Researcher: An aspartate on a target helix sits among a tyrosine, a phenylalanine and an arginine of the starting nanobody. The target is a type II toxin-antitoxin system RelE/ParE family toxin from Cytophagales.

Target sequence: MQKNLEYDVEFTFHAREDIREIVLWYRNEVEGLEDRFLISLKSSIDLIARNPTNYQVNFGVIRSILLNRFPYRVYYFIEEKVIKILAVIHLKRSPRYIRKRLK

Starting nanobody: EVQLVESGGGLVQPGGSLRLSCVGSGRNIARDSNGWYRQAPGQEPEFLARIFSNGRTYYADSVKGRFTISRDLAKSTVYLQMDYLKPEDTAVYYCNALDDNGSFLAWGQGTQVTVSS

Predicted structure:
Amino acid sequence: MQKNLEYDVEFTFHAREDIREIVLWYRNEVEGLEDRFLISLKSSIDLIARNPTNYQVNFGVIRSILLNRFPYRVYYFIEEKVIKILAVIHLKRSPRYIRKRLK
Amino acid sequence: EVQLVESGGGLVQPGGSLRLSCVGSGRNIARDSNGWYRQAPGQEPEFLARIFSNGRTYYADSVKGRFTISRDLAKSTVYLQMDYLKPEDTAVYYCNALDDNGSFLAWGQGTQVTVSS
Repeated sequence: MQKNLEYDVEFTFHAREDIREIVLWYRNEVEGLEDRFLISLKSSIDLIARNPTNYQVNFGVIRSILLNRFPYRVYYFIEEKVIKILAVIHLKRSPRYIRKRLK
Repeated sequence: EVQLVESGGGLVQPGGSLRLSCVGSGRNIARDSNGWYRQAPGQEPEFLARIFSNGRTYYADSVKGRFTISRDLAKSTVYLQMDYLKPEDTAVYYCNALDDNGSFLAWGQGTQVTVSS
């Protein structure tokens, strides 16, 4: 059985808003830093797509992956052959905040 | 839905040139902020260049002087001109788009560039 199953990746509205806020924040800090973040995000999405069940379950069916070199986790779940990206949340956010975002 | 499609990749000899295109549908992505990236097999992805909605550009040091990002607003297209290509430039090349507020719009699927004699 092949390990490289093709999954469609979808971002929720809230996940896109998370990414927007992060991109603007890093752009304002250092020119070009937002693109380093976007690379890390794409790498994590690609890893999820290769092995979507490989990562830790956090809340019910919701899984997450830690971004390389940036203090964020990507939260997602799998519905058939679709990976739904729910949120991109800073590591310092409280568990209560995270749970509220993922309902 | 915004979709991006890269094209213009192929096989080229060292020292040669290629012009990649990133064409958007669903909105005129050439008015947005657009980036080019690449990934070689077994390697981390690498940022190359970005053109902002106001036309300003930014280049990674590794390609400054050899690669040029540009756009055609009428065609909803962003270009990456790659000159003096080296075997190390062999990779899949991707574009992305962000709107004026920094909202992520899309990644393209990628186009293969192979530099070999």

What holds them together?

Modeller: Numbering each chain sequentially, that aspartate is the target's D35, which forms a hydrogen bond with binder Y37 and a salt bridge with binder R50. The binder's CDR3 loop lies against target F11, R16, R20 and L38. All structures and outcomes here are computed, not measured.

Researcher: With the starting design as the reference, the first round is N101->D in CDR3. The asparagine grazes target R20 and L24. What happens?

Modeller: Predicted binding is about the same, so the reference stays. D101 only brushes target E17 and R20, probably too loosely for its charge to help.

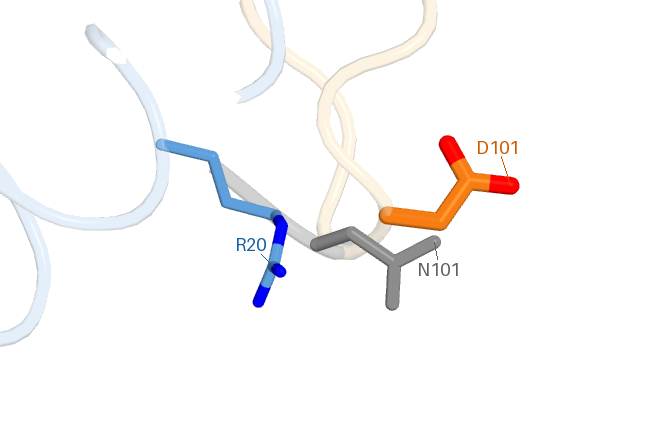
N101->D near target R20, with the old binder laid onto the new pose, the old side chain gray, the new one orange and target residues blue. In every panel, a dashed line is a polar contact in that particular model; a bond that most other predictions lack is treated as absent in the text.

Researcher: What about L98->M in CDR3, where leucine rests against target L38?

Modeller: This is expected to be a stronger binder, and it becomes the reference. M98 packs against target V23 instead. Binder L105 gains target I19, while binder S103 trades packing on R20 for a backbone hydrogen bond to R16. The flexible methionine may let the loop settle differently.

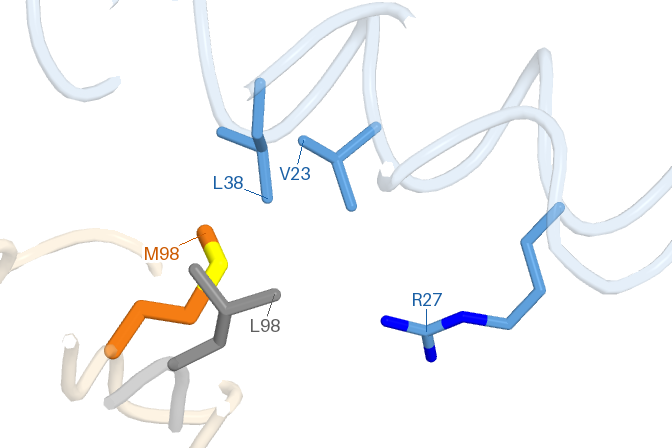
L98->M with target V23, R27 and L38.

Researcher: And L105->F, in the same loop? That leucine now touches target I19.

Modeller: The prediction is a stronger binder, making this the reference. The ring reaches target F11, R16, I19, L38 and L41, and likely fills this largely hydrophobic patch more fully.

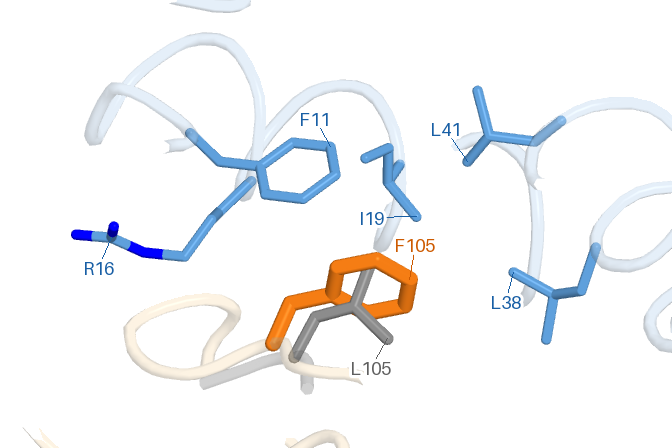
L105->F with target F11, R16, I19, L38 and L41.

Researcher: Next is N96->S, at the base of CDR3, where asparagine skims target L38.

Modeller: A weaker binder is expected, so N96 stays. Serine makes no lasting target contact, though binder F47 picks up I39. The contacts hardly explain this; asparagine may support the loop's shape.

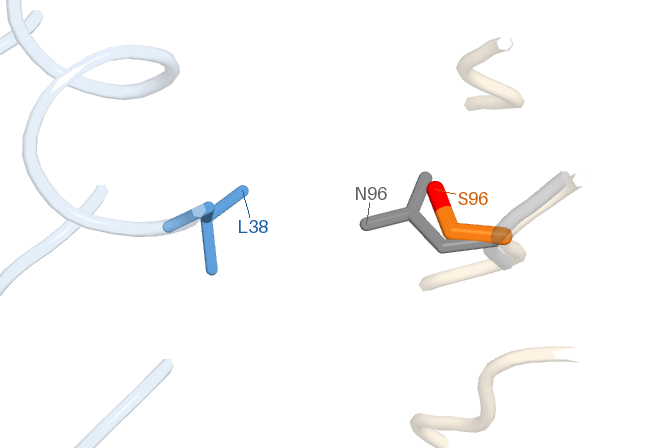
N96->S with target L38.

Researcher: CDR3's G102 lightly touches target F13, R16, E17 and R20. How does G102->L fare?

Modeller: It is expected to be a much weaker binder and is dropped. Leucine lies against target I19 and R20, but binder D100 loses its backbone hydrogen bond to R20, M98 shifts from V23 to L38, and F105 leaves R16. The bulk probably displaces the loop.

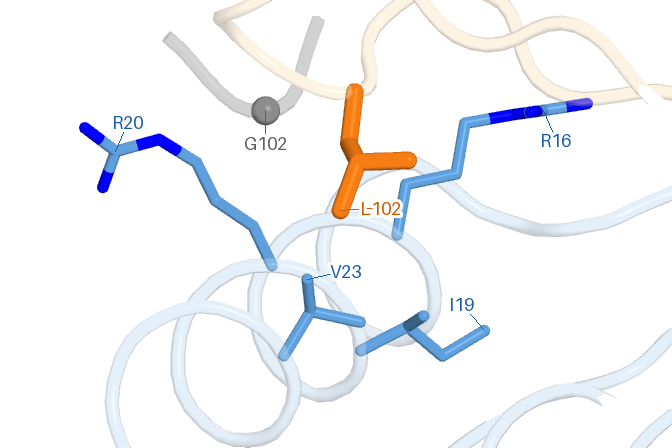
G102->L with target R16, I19, R20 and V23.

Researcher: What does N101->D do on the current reference, where asparagine just brushes target R20?

Modeller: Expected binding is essentially unchanged, and N101 remains. Aspartate is equally loose against R20, suggesting that a nearby opposite charge is not enough to make a salt bridge.

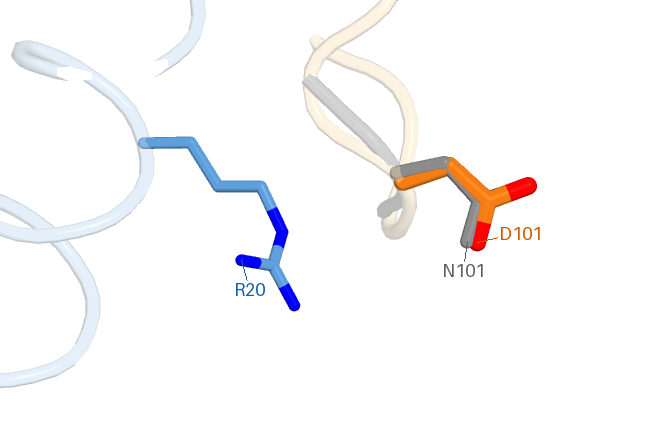
N101->D with target R20.

Researcher: Then D100->T in CDR3? The aspartate has that backbone hydrogen bond to target R20.

Modeller: The models point to a far weaker binder, so it is discarded. T100 has no persistent target contact. A backbone bond can still depend on the side chain, and threonine's branching may disfavor the shape it requires.

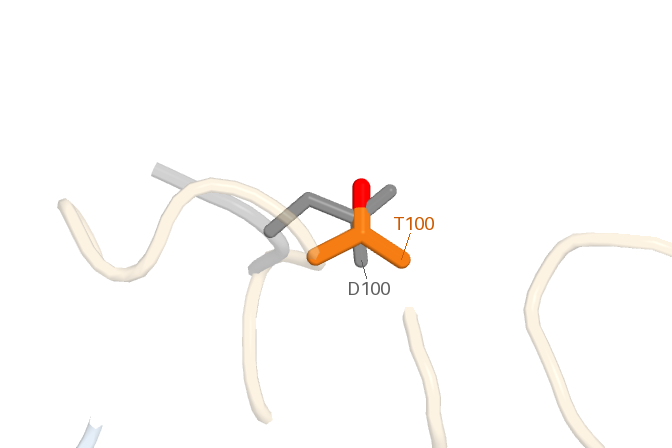
Close-up of D100->T, with no target residue near enough to draw.

Researcher: In CDR2, F52 lies against target R27. What of F52->S?

Modeller: That is expected to be a weaker binder, and F52 is retained. Serine scarcely reaches R27. An aromatic face suits arginine's flat, charged end, and losing it likely accounts for the decline.

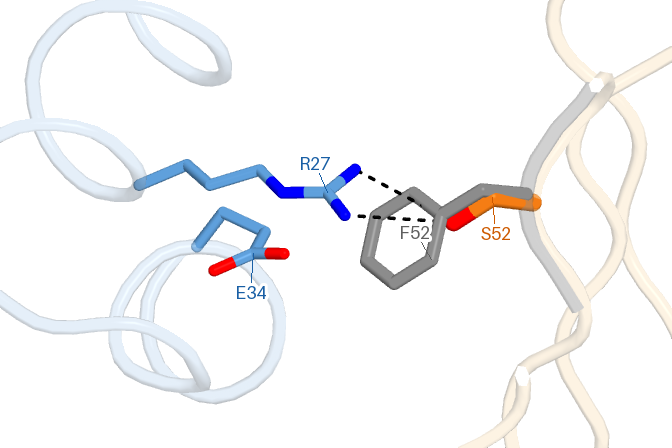
F52->S with target R27 and E34.

Researcher: How about F105->I? The ring contacts target F11, R16, I19, L38 and L41.

Modeller: It should bind about as well, by prediction, and the reference holds. Isoleucine keeps only F11, but binder G102 gains a backbone hydrogen bond to R16, M98 packs on L38, and R50 on D35. These gains may offset the lost packing.

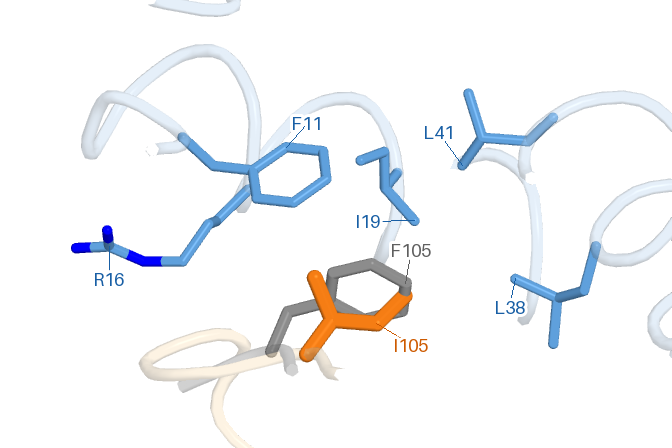
F105->I with target F11, R16, I19, L38 and L41.

Researcher: Now R50->S, at the CDR2 arginine that forms a salt bridge with target D35.

Modeller: A much weaker binder is expected, so R50 stays. No reliable pose emerges, leaving no contacts to read. Serine is short and neutral, so the missing charge pair is the likely cause.

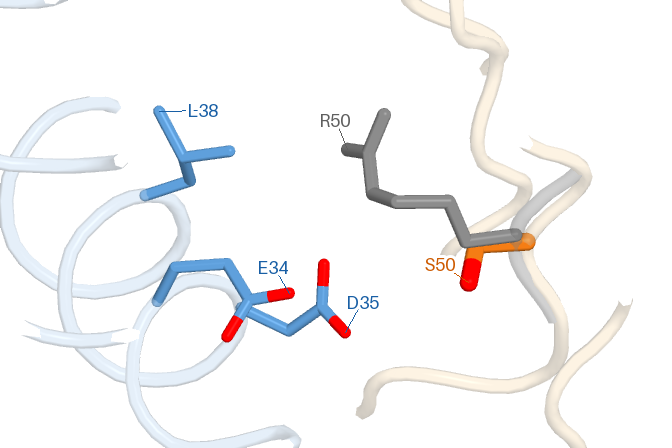
R50->S with target E34, D35 and L38.

Researcher: What about D100->Y, again replacing the residue whose backbone bonds to target R20?

Modeller: It comes out as a weaker binder in the predictions and is set aside. Tyrosine covers target V23, L24 and R27, and binder G102 takes over the R20 bond. Target R16 gains a salt bridge with binder E1 but loses S103 and F105. The new packing apparently cannot pay for rearranging the loop.

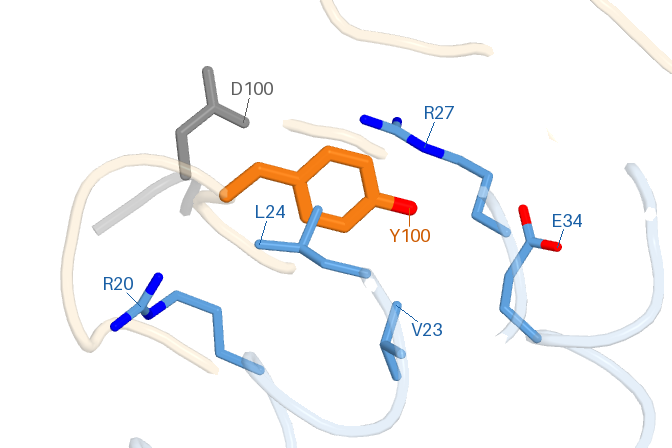
D100->Y with target R20, V23, L24, R27 and E34.

Researcher: And S103->V in CDR3? Serine has a backbone hydrogen bond to target R16.

Modeller: No real difference in binding is expected, so serine remains. Valine keeps the same bond, which suggests the main chain matters more here than the hydroxyl.

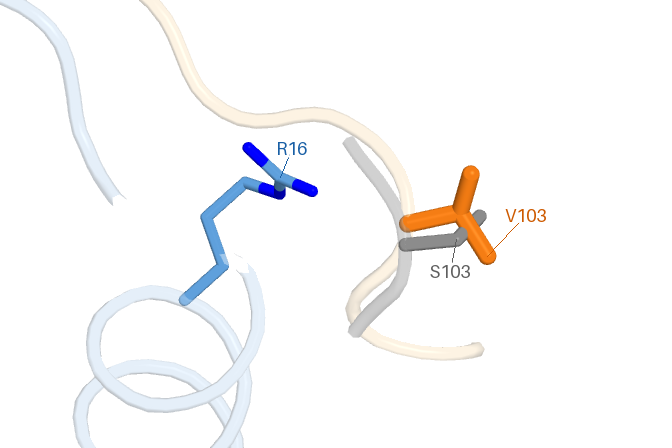
S103->V with target R16.

Researcher: What does F105->V do to the ring's patch of target F11, R16, I19, L38 and L41?

Modeller: This variant is expected to be a far weaker binder and is not kept. Valine merely grazes I19, and binder D100 loses its bond to R20. Unlike isoleucine, it may be too short to reach F11 and steady the loop.

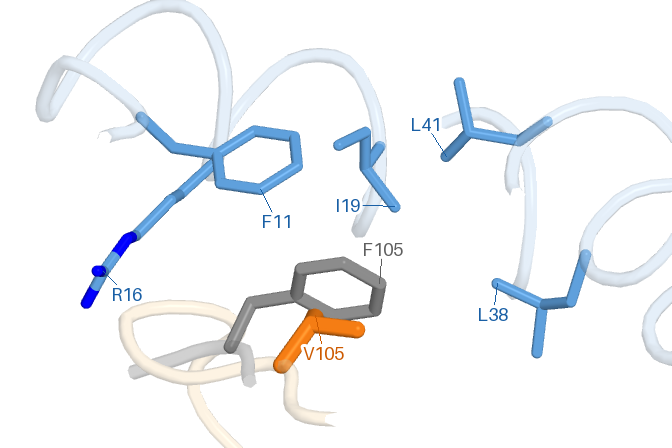
F105->V with target F11, R16, I19, L38 and L41.

Researcher: Consider D100->G, at the same backbone link to target R20.

Modeller: The expectation is a much weaker binder, leaving the reference as it is. No dependable pose is found. Glycine may loosen the loop, and like threonine and tyrosine it removes a negative charge near target R20 and R27.

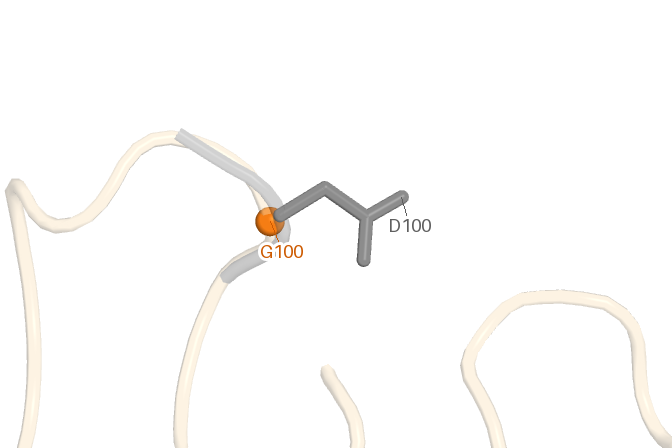
Close-up of D100->G, with no target residue near enough to draw.

Researcher: And G102->S, where glycine skims target F13, R16, E17 and R20?

Modeller: That is expected to be a stronger binder, and it becomes the reference. S102 forms a backbone hydrogen bond to R20. Binder D100 adds packing on L24 and a salt bridge with R27, and R50 adds one with E34, although S103 loses its R16 bond and F105 leaves L41. Serine may firm up the turn without leucine's crowding.

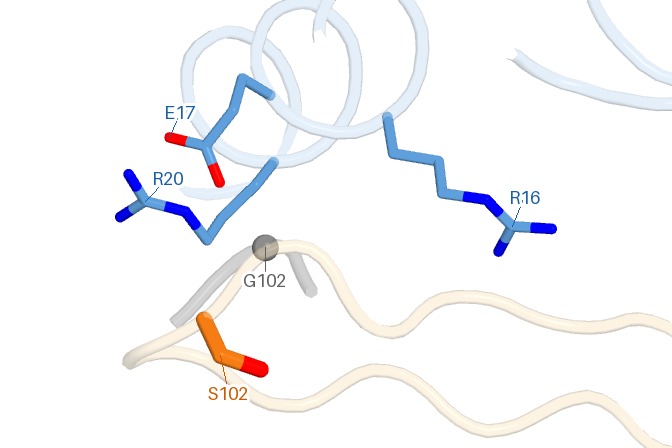
G102->S with target R16, E17 and R20.

Researcher: In CDR2, Y58 rests on target E31 and G32. What about Y58->R?

Modeller: Predicted strength stays about level, so Y58 remains. Arginine keeps that packing and adds a salt bridge with target D35, perhaps redundant because binder R50 already pairs with it.

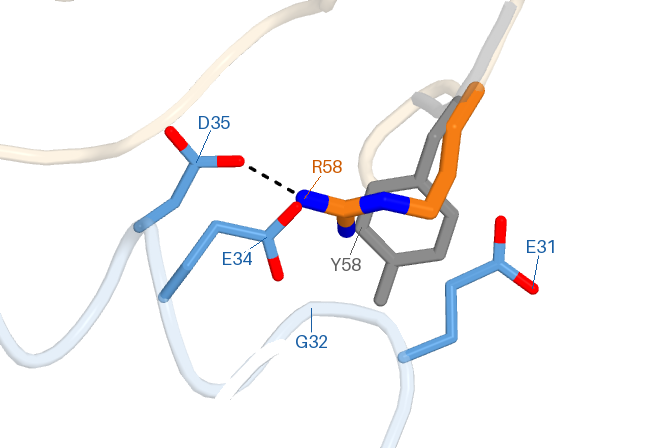
Y58->R with target E31, G32, E34 and D35.

Researcher: Which design is best overall?

Modeller: The one carrying L98->M, L105->F and G102->S. It is expected to be a much stronger binder than the start, with a confidently modelled interface.

Its sequence: EVQLVESGGGLVQPGGSLRLSCVGSGRNIARDSNGWYRQAPGQEPEFLARIFSNGRTYYADSVKGRFTISRDLAKSTVYLQMDYLKPEDTAVYYCNAMDDNSSFFAWGQGTQVTVSS

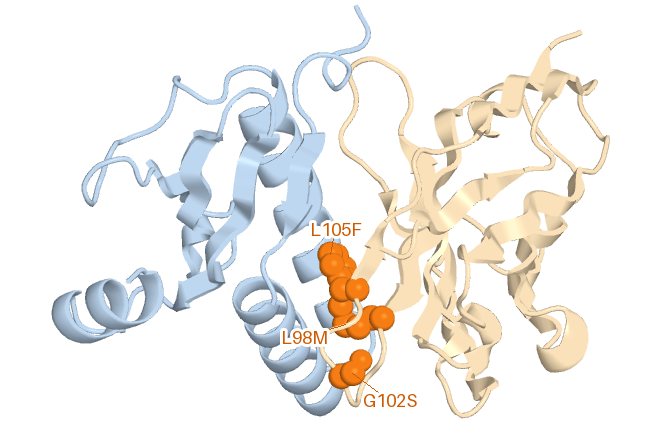
The whole final complex, target pale blue and binder pale orange, with side chains that differ from the start as orange spheres.

Researcher: So what does this target want?

Modeller: The predictions favor arginine at binder position 50 for target E34 and D35, and an aromatic at 52 against R27. In CDR3 they favor methionine at 98 against V23, aspartate at 100 near R20 and R27, a small serine at 102, and a sizeable hydrophobe at 105 against F11, with phenylalanine and isoleucine comparable before serine enters at 102. Binder Y37, P45, F47, Y94 and W107, never varied, cover target D35, L38, I39 and K42.

Positions 58, 101 and 103 tolerate the changes tried, but extra charge at 58 or 101 brings no predicted gain. The models disfavor replacing D100, adding leucine's bulk at 102, shrinking 105 to valine, and putting serine at 50, 52 or 96.